Side-chain changes in an antibody Fv against a bacterial winged helix-turn-helix regulator

The starting design was an antibody Fv modelled on the surface of a bacterial winged helix-turn-helix transcriptional regulator. All structures and outcomes here were computed, and none came from an assay.

Target sequence: MNEENNALLEAISKRFKLLSDSNRLLVLSYLKNEEMNVTQIIDATGLKQANVSKILNFLAQEKVVGRRKEGNSVYYHIEDESIFELCSIVCENLQKSTANFAKLVSSENPFLNAS

Starting design: VH: QVQLQESGAELVRPGASVKLSCKASGYVSEYTNFNWVKQRPGQGLEWIGNIKQSSGYINYNQKFKDKATLTVDKSSNTAYIQLSSPTSEDSAVYYCTRPQELETYWGQGTTLTVSA VL: DIQLTQSPALMSASPGEKVTMTCSASSSVYHFYWYQQKPRSSPKPWIYLHPPLQSGVPARFSGSGSGTSYSLTISSMEAEDAATYYCQQDRFYTRTFGGGTKLELK

HC and LC mark the binder's heavy and light chains, each numbered sequentially rather than by an antibody scheme.

The Fv straddled target Lys32 and the loop that follows it, Asn33 to Met36. HC Asn33 hydrogen-bonded to the backbone there, while the backbones of HC Glu101 and HC Leu102 bonded to target Glu34. Nearby, HC Lys52 formed a salt bridge with target Glu81. The light chain lay mostly against helices, reaching target Ser29, Tyr30, Ala44, Cys87, Ser88 and Cys91.

1. When LC arginine 91 to phenylalanine was introduced, the prediction was tighter binding than in the starting design. The arginine, in CDR-L3, had rested against target Cys91. Phenylalanine kept that contact and also reached target Ser29, touching two helical segments at once. A flat, neutral ring plausibly suited these small, uncharged residues better than a flexible, charged chain. This design became the running best.

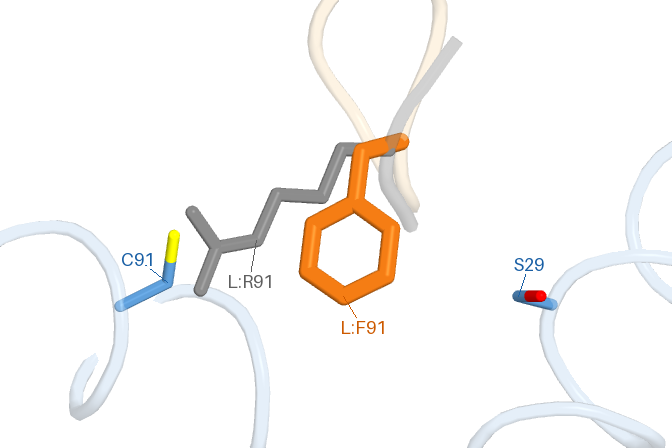
LC arginine 91 to phenylalanine beside target Ser29 and Cys91, with the old side chain in gray, the new one in orange and target residues in blue. Here and below, any dashes link polar atoms that lie close in one sampled model; only those that persist from model to model count as bonds in the text.

2. As a result of changing HC glutamate 101 to glutamine, predicted affinity held. In the running best, this CDR-H3 glutamate hydrogen-bonded to target Gln40 and Tyr75. Glutamine lost both bonds but kept the one from its backbone to target Glu34, which suggested that the side-chain bonds added little overall. The change was not carried forward.

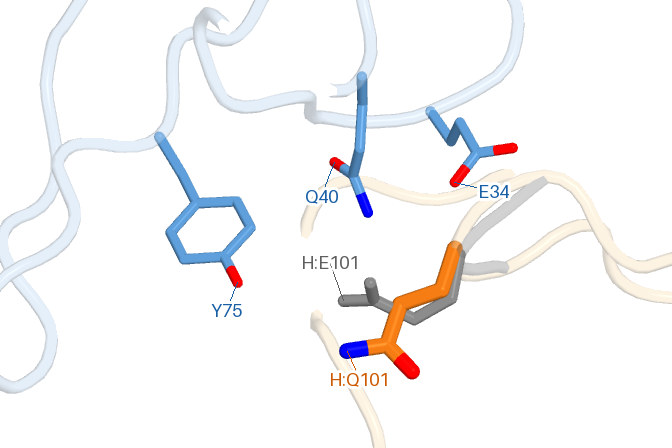
HC glutamate 101 to glutamine, with target Glu34, Gln40 and Tyr75.

3. The change modelled here was LC tyrosine 93 to arginine, and it appeared to leave binding unaffected. The CDR-L3 tyrosine had lain against target Lys32, Phe84, Glu85 and Ser88 and bonded to the backbone of Glu85. Arginine gave up that bond and the Lys32 contact, while LC Asp90 gained a salt bridge to target Lys32. Losses and gains may have cancelled, and the running best kept its tyrosine.

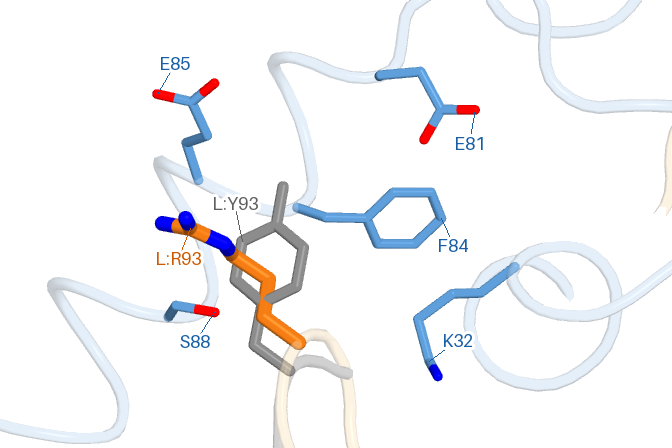
LC tyrosine 93 to arginine, with target Lys32, Glu81, Phe84, Glu85 and Ser88.

4. When HC lysine 52 to arginine was applied, the hold on the target was predicted to strengthen. The CDR-H2 lysine had offered only its salt bridge to target Glu81. Arginine preserved the bridge, packed against that glutamate and added a hydrogen bond to the backbone of target Lys32. Its broad guanidinium group can donate hydrogen bonds to well-separated partners, which probably let it serve both. This design became the running best, with LC Phe91 retained.

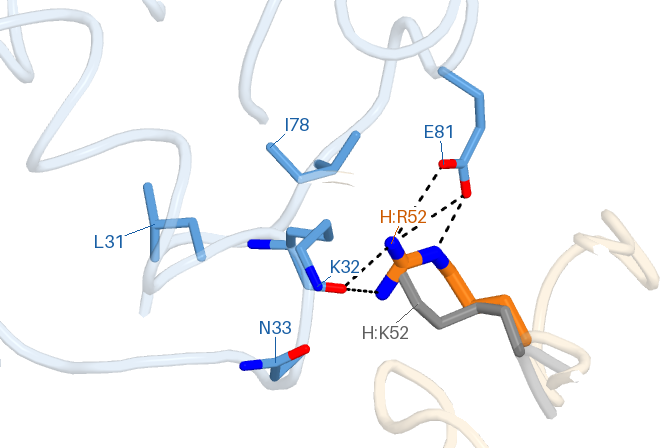
HC lysine 52 to arginine, with target Leu31, Lys32, Asn33, Ile78 and Glu81.

5. Per the model, LC tyrosine 30 to glutamate probably left recognition of the target intact. Both residues only grazed target Tyr30 from CDR-L1, so there was apparently little packing to lose by trading a ring for a charge. A backbone hydrogen bond appeared from LC Asp1 to target Gln95 without evident benefit, and the change was dropped.

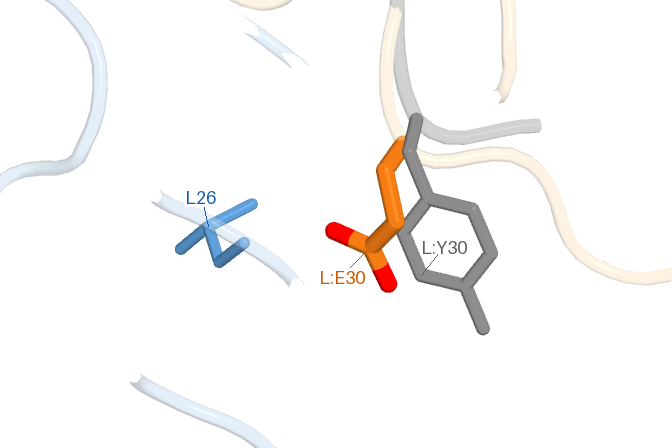
LC tyrosine 30 to glutamate, shown with target Leu26.

6. With HC tyrosine 27 changed to serine, computed binding stayed steady. The CDR-H1 tyrosine had hydrogen-bonded to target Glu70, whereas the much shorter serine found no lasting partner. Elsewhere, HC Glu101 picked up a bond to target Tyr75. Either this compensated or the lost bond was worth little, as is common where water competes for polar groups. Tyrosine stayed.

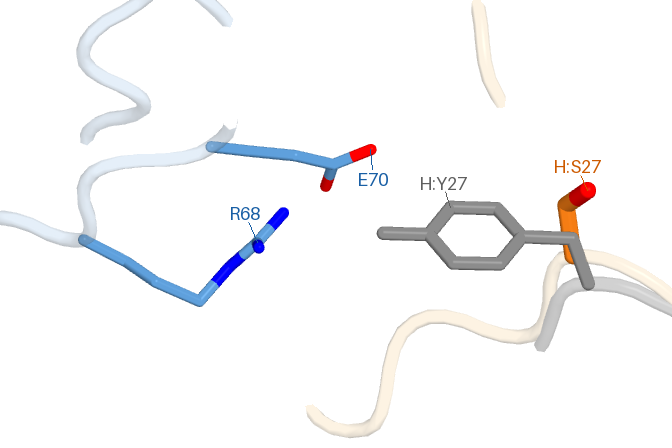
HC tyrosine 27 to serine, with target Arg68 and Glu70.

7. After the change of LC proline 52 to aspartate, predicted affinity was about the same. The CDR-L2 proline had only brushed target Asp43, and aspartate made no consistent contact. LC Pro51 came away from target Tyr30 and Ala44, and HC Ser29 stopped packing against target Glu35. In exchange, LC Leu49 met target Tyr30, LC Tyr48 bonded to target Glu34, and HC Glu101 bonded to target Tyr75. It looked like an even trade, and the running best stood.

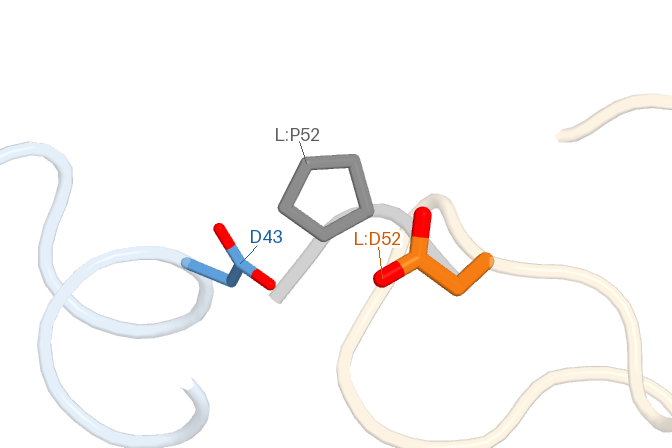
LC proline 52 to aspartate, with target Asp43.

8. This design modelled LC proline 51 to serine, which appeared to make no real difference to binding. Proline had sat against target Tyr30 and Ala44, and serine held neither. Its CDR-L2 neighbours seemed to fill in: the backbone of LC His50 bonded to target Tyr30, and LC Pro52 settled against target Asp43 and Ala44. HC Ser29 lost its packing against target Glu35. Proline was retained.

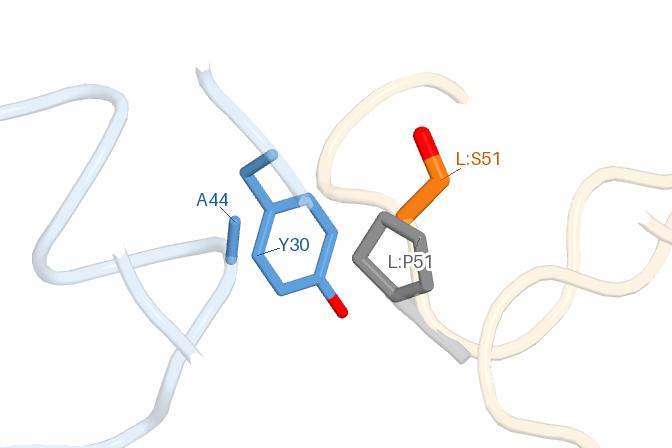
LC proline 51 to serine, with target Tyr30 and Ala44.

9. Once HC threonine 32 to asparagine was applied, contact with the target was expected to strengthen. The CDR-H1 threonine had hardly reached target Asn33 and Glu34. Asparagine packed against Glu34 and hydrogen-bonded to the backbone of target Glu35, probably because its amide extends farther than a threonine hydroxyl. HC Asn33 also gained packing and a bond with target Asn33, and HC Tyr31 met target Arg68, although LC Phe92 lost its backbone bond to target Lys32. The change joined LC Phe91 and HC Arg52 in the running best.

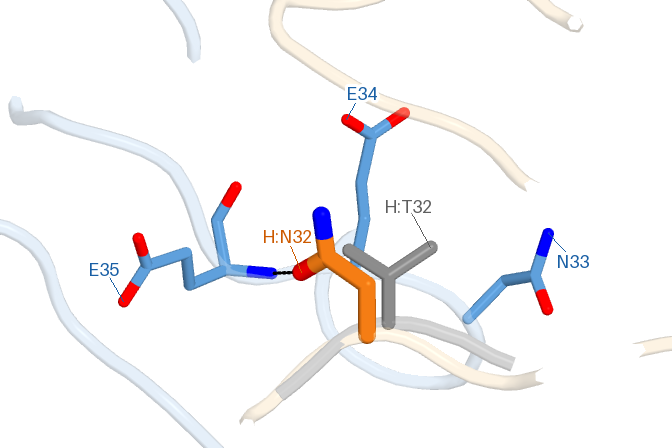
HC threonine 32 to asparagine, with target Asn33, Glu34 and Glu35.

10. According to the model, HC serine 55 to phenylalanine probably impaired recognition of the target. The CDR-H2 serine had lightly touched target Glu81, and the ring merely skimmed target Ile78. HC Asn35 lost its hydrogen bond to target Asn33. However, LC Asp90 gained one to that residue, HC Tyr27 bonded to target Arg68, and LC Tyr93 met target Ser88, so the contacts did not clearly explain the result. A hydrophobic ring left with little to bury against was one possible cause. Serine stayed.

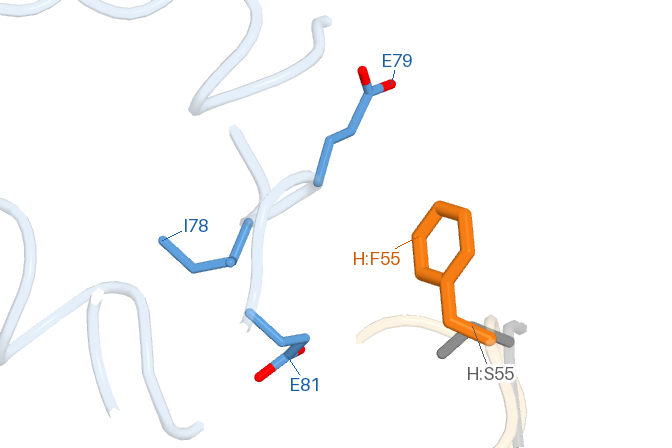
HC serine 55 to phenylalanine, with target Ile78, Glu79 and Glu81.

11. Introducing HC tyrosine 57 to phenylalanine gave steady predicted binding. Without its hydroxyl, the CDR-H2 ring still leaned on target Glu81 and also touched target Glu85, while HC Tyr27 gained a bond to target Arg68. The hydroxyl therefore seemed dispensable, but removing it brought no advantage and the change was set aside.

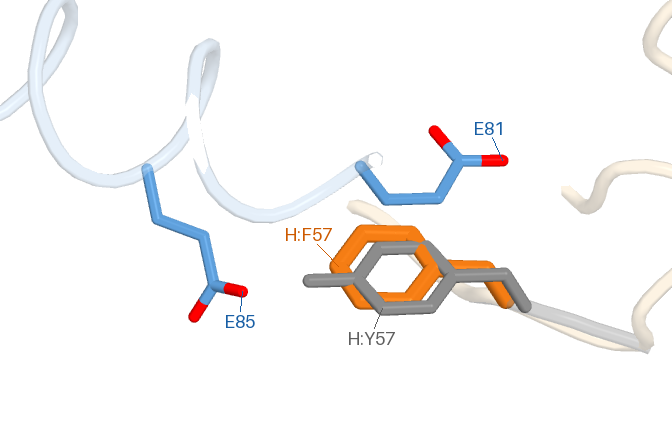
HC tyrosine 57 to phenylalanine, with target Glu81 and Glu85.

12. Following the change of HC serine 55 to arginine, modelled affinity held. Serine had been just within reach of target Glu81, yet arginine formed no salt bridge or other stable contact. LC Tyr93 gained packing against target Ser88, and LC Asp1 lost its backbone bond to target Gln95. Since arginine is also large but is comfortable in water, size alone seemed unlikely to explain the phenylalanine result. The running best was unchanged.

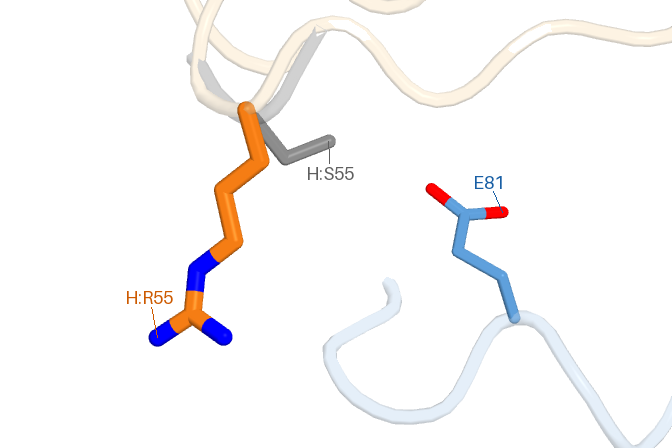
HC serine 55 to arginine, with target Glu81.

13. Modelled in this case was HC glutamate 101 to aspartate, and binding appeared unaffected. The shorter acid lost the bonds to target Gln40 and Tyr75 and the packing against Tyr75, but its backbone still bonded to target Glu34. HC Tyr27 traded packing against target Glu70 for a bond to target Arg68. As with glutamine, the side-chain contacts looked expendable. Glutamate was kept.

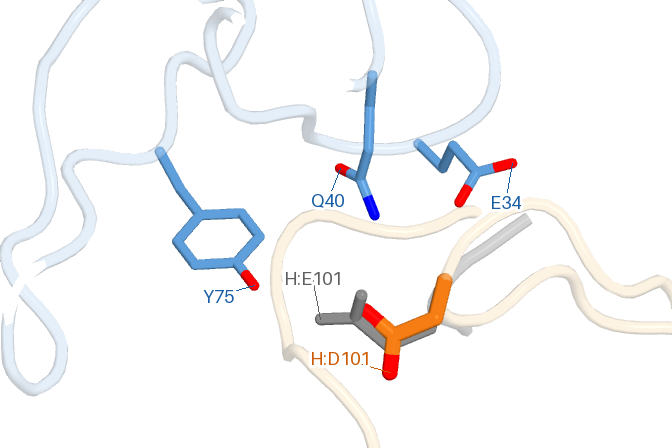
HC glutamate 101 to aspartate, with target Glu34, Gln40 and Tyr75.

14. When LC proline 51 to serine was applied again, now alongside HC Asn32, binding was predicted to remain much the same. The contacts with target Tyr30 and Ala44 vanished again, and LC His50 packed against that tyrosine, perhaps compensating. Backbone bonds from HC Glu101 to target Glu34 and from LC Tyr30 to target Tyr30 were also lost, so neither seemed essential here. The change was not adopted.

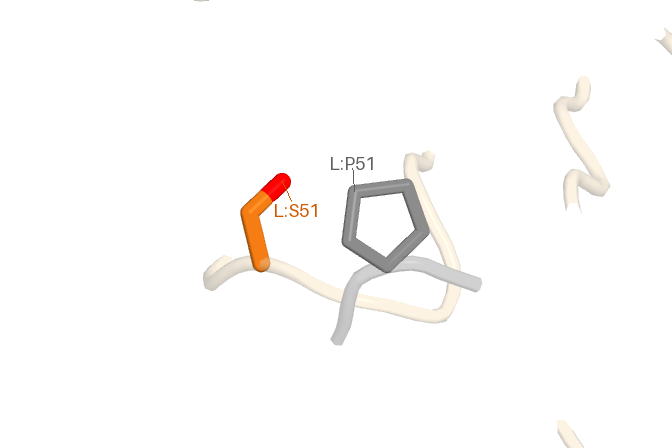
LC proline 51 to serine, with the earlier binder laid onto the new pose and no target residue near enough to draw.

15. Per the model, HC tyrosine 31 to tryptophan probably preserved recognition of the target. The CDR-H1 tyrosine had lain against target Glu35, Arg68 and His77. Tryptophan kept Glu35 and His77 but lost Arg68, suggesting that the site accepted a larger ring without rewarding it. Tyrosine remained.

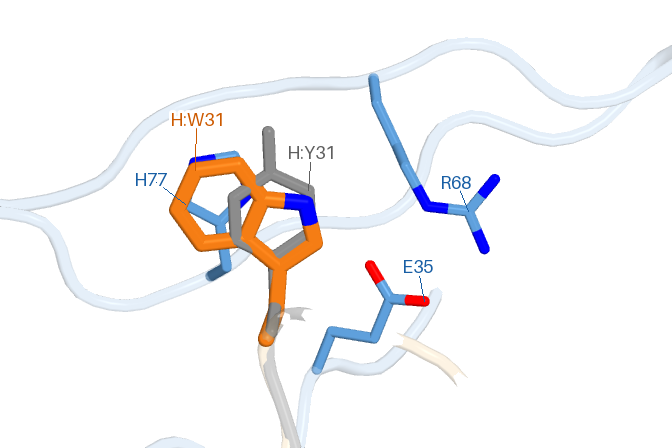
HC tyrosine 31 to tryptophan, with target Glu35, Arg68 and His77.

The overall best was design 9, which combined LC arginine 91 to phenylalanine, HC lysine 52 to arginine and HC threonine 32 to asparagine. It was predicted to bind far better than the starting design, and its interface was modelled with confidence.

Final design: VH: QVQLQESGAELVRPGASVKLSCKASGYVSEYNNFNWVKQRPGQGLEWIGNIRQSSGYINYNQKFKDKATLTVDKSSNTAYIQLSSPTSEDSAVYYCTRPQELETYWGQGTTLTVSA VL: DIQLTQSPALMSASPGEKVTMTCSASSSVYHFYWYQQKPRSSPKPWIYLHPPLQSGVPARFSGSGSGTSYSLTISSMEAEDAATYYCQQDFFYTRTFGGGTKLELK

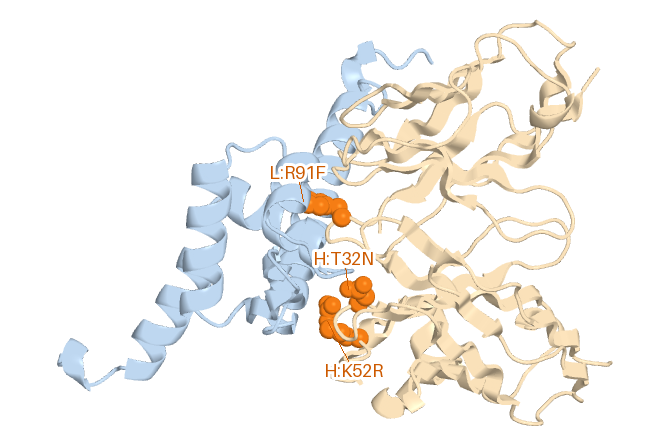
The whole final complex, with the target in pale blue, the binder in pale orange and the side chains that differ from the start as orange spheres.

Against this target, the predictions favored polar side chains able to reach the backbone from target Lys32 to Glu35. That meant asparagine at HC 32 and arginine at HC 52, which also paired with target Glu81. On the helical side, they favored phenylalanine over arginine at LC 91, against target Ser29. Each of these changes extended a contact that was already present, however lightly.

In the final model, HC Asn33, Asn35, Pro99 and Leu102 also held the target loop, and LC Phe92 covered target Leu25, Ser29, Phe84, Cys87 and Cys91. These positions were never varied, so the case for keeping their amides and nonpolar side chains rested on contacts alone.

Either aromatic tried was tolerated at HC 31 and HC 57, and the changes at HC 27, HC 101 and LC 51 made little difference. New charges at LC 30, LC 52, LC 93 and HC 55 brought no predicted gain. The choice to avoid was phenylalanine at HC 55, where the predictions preferred a polar side chain.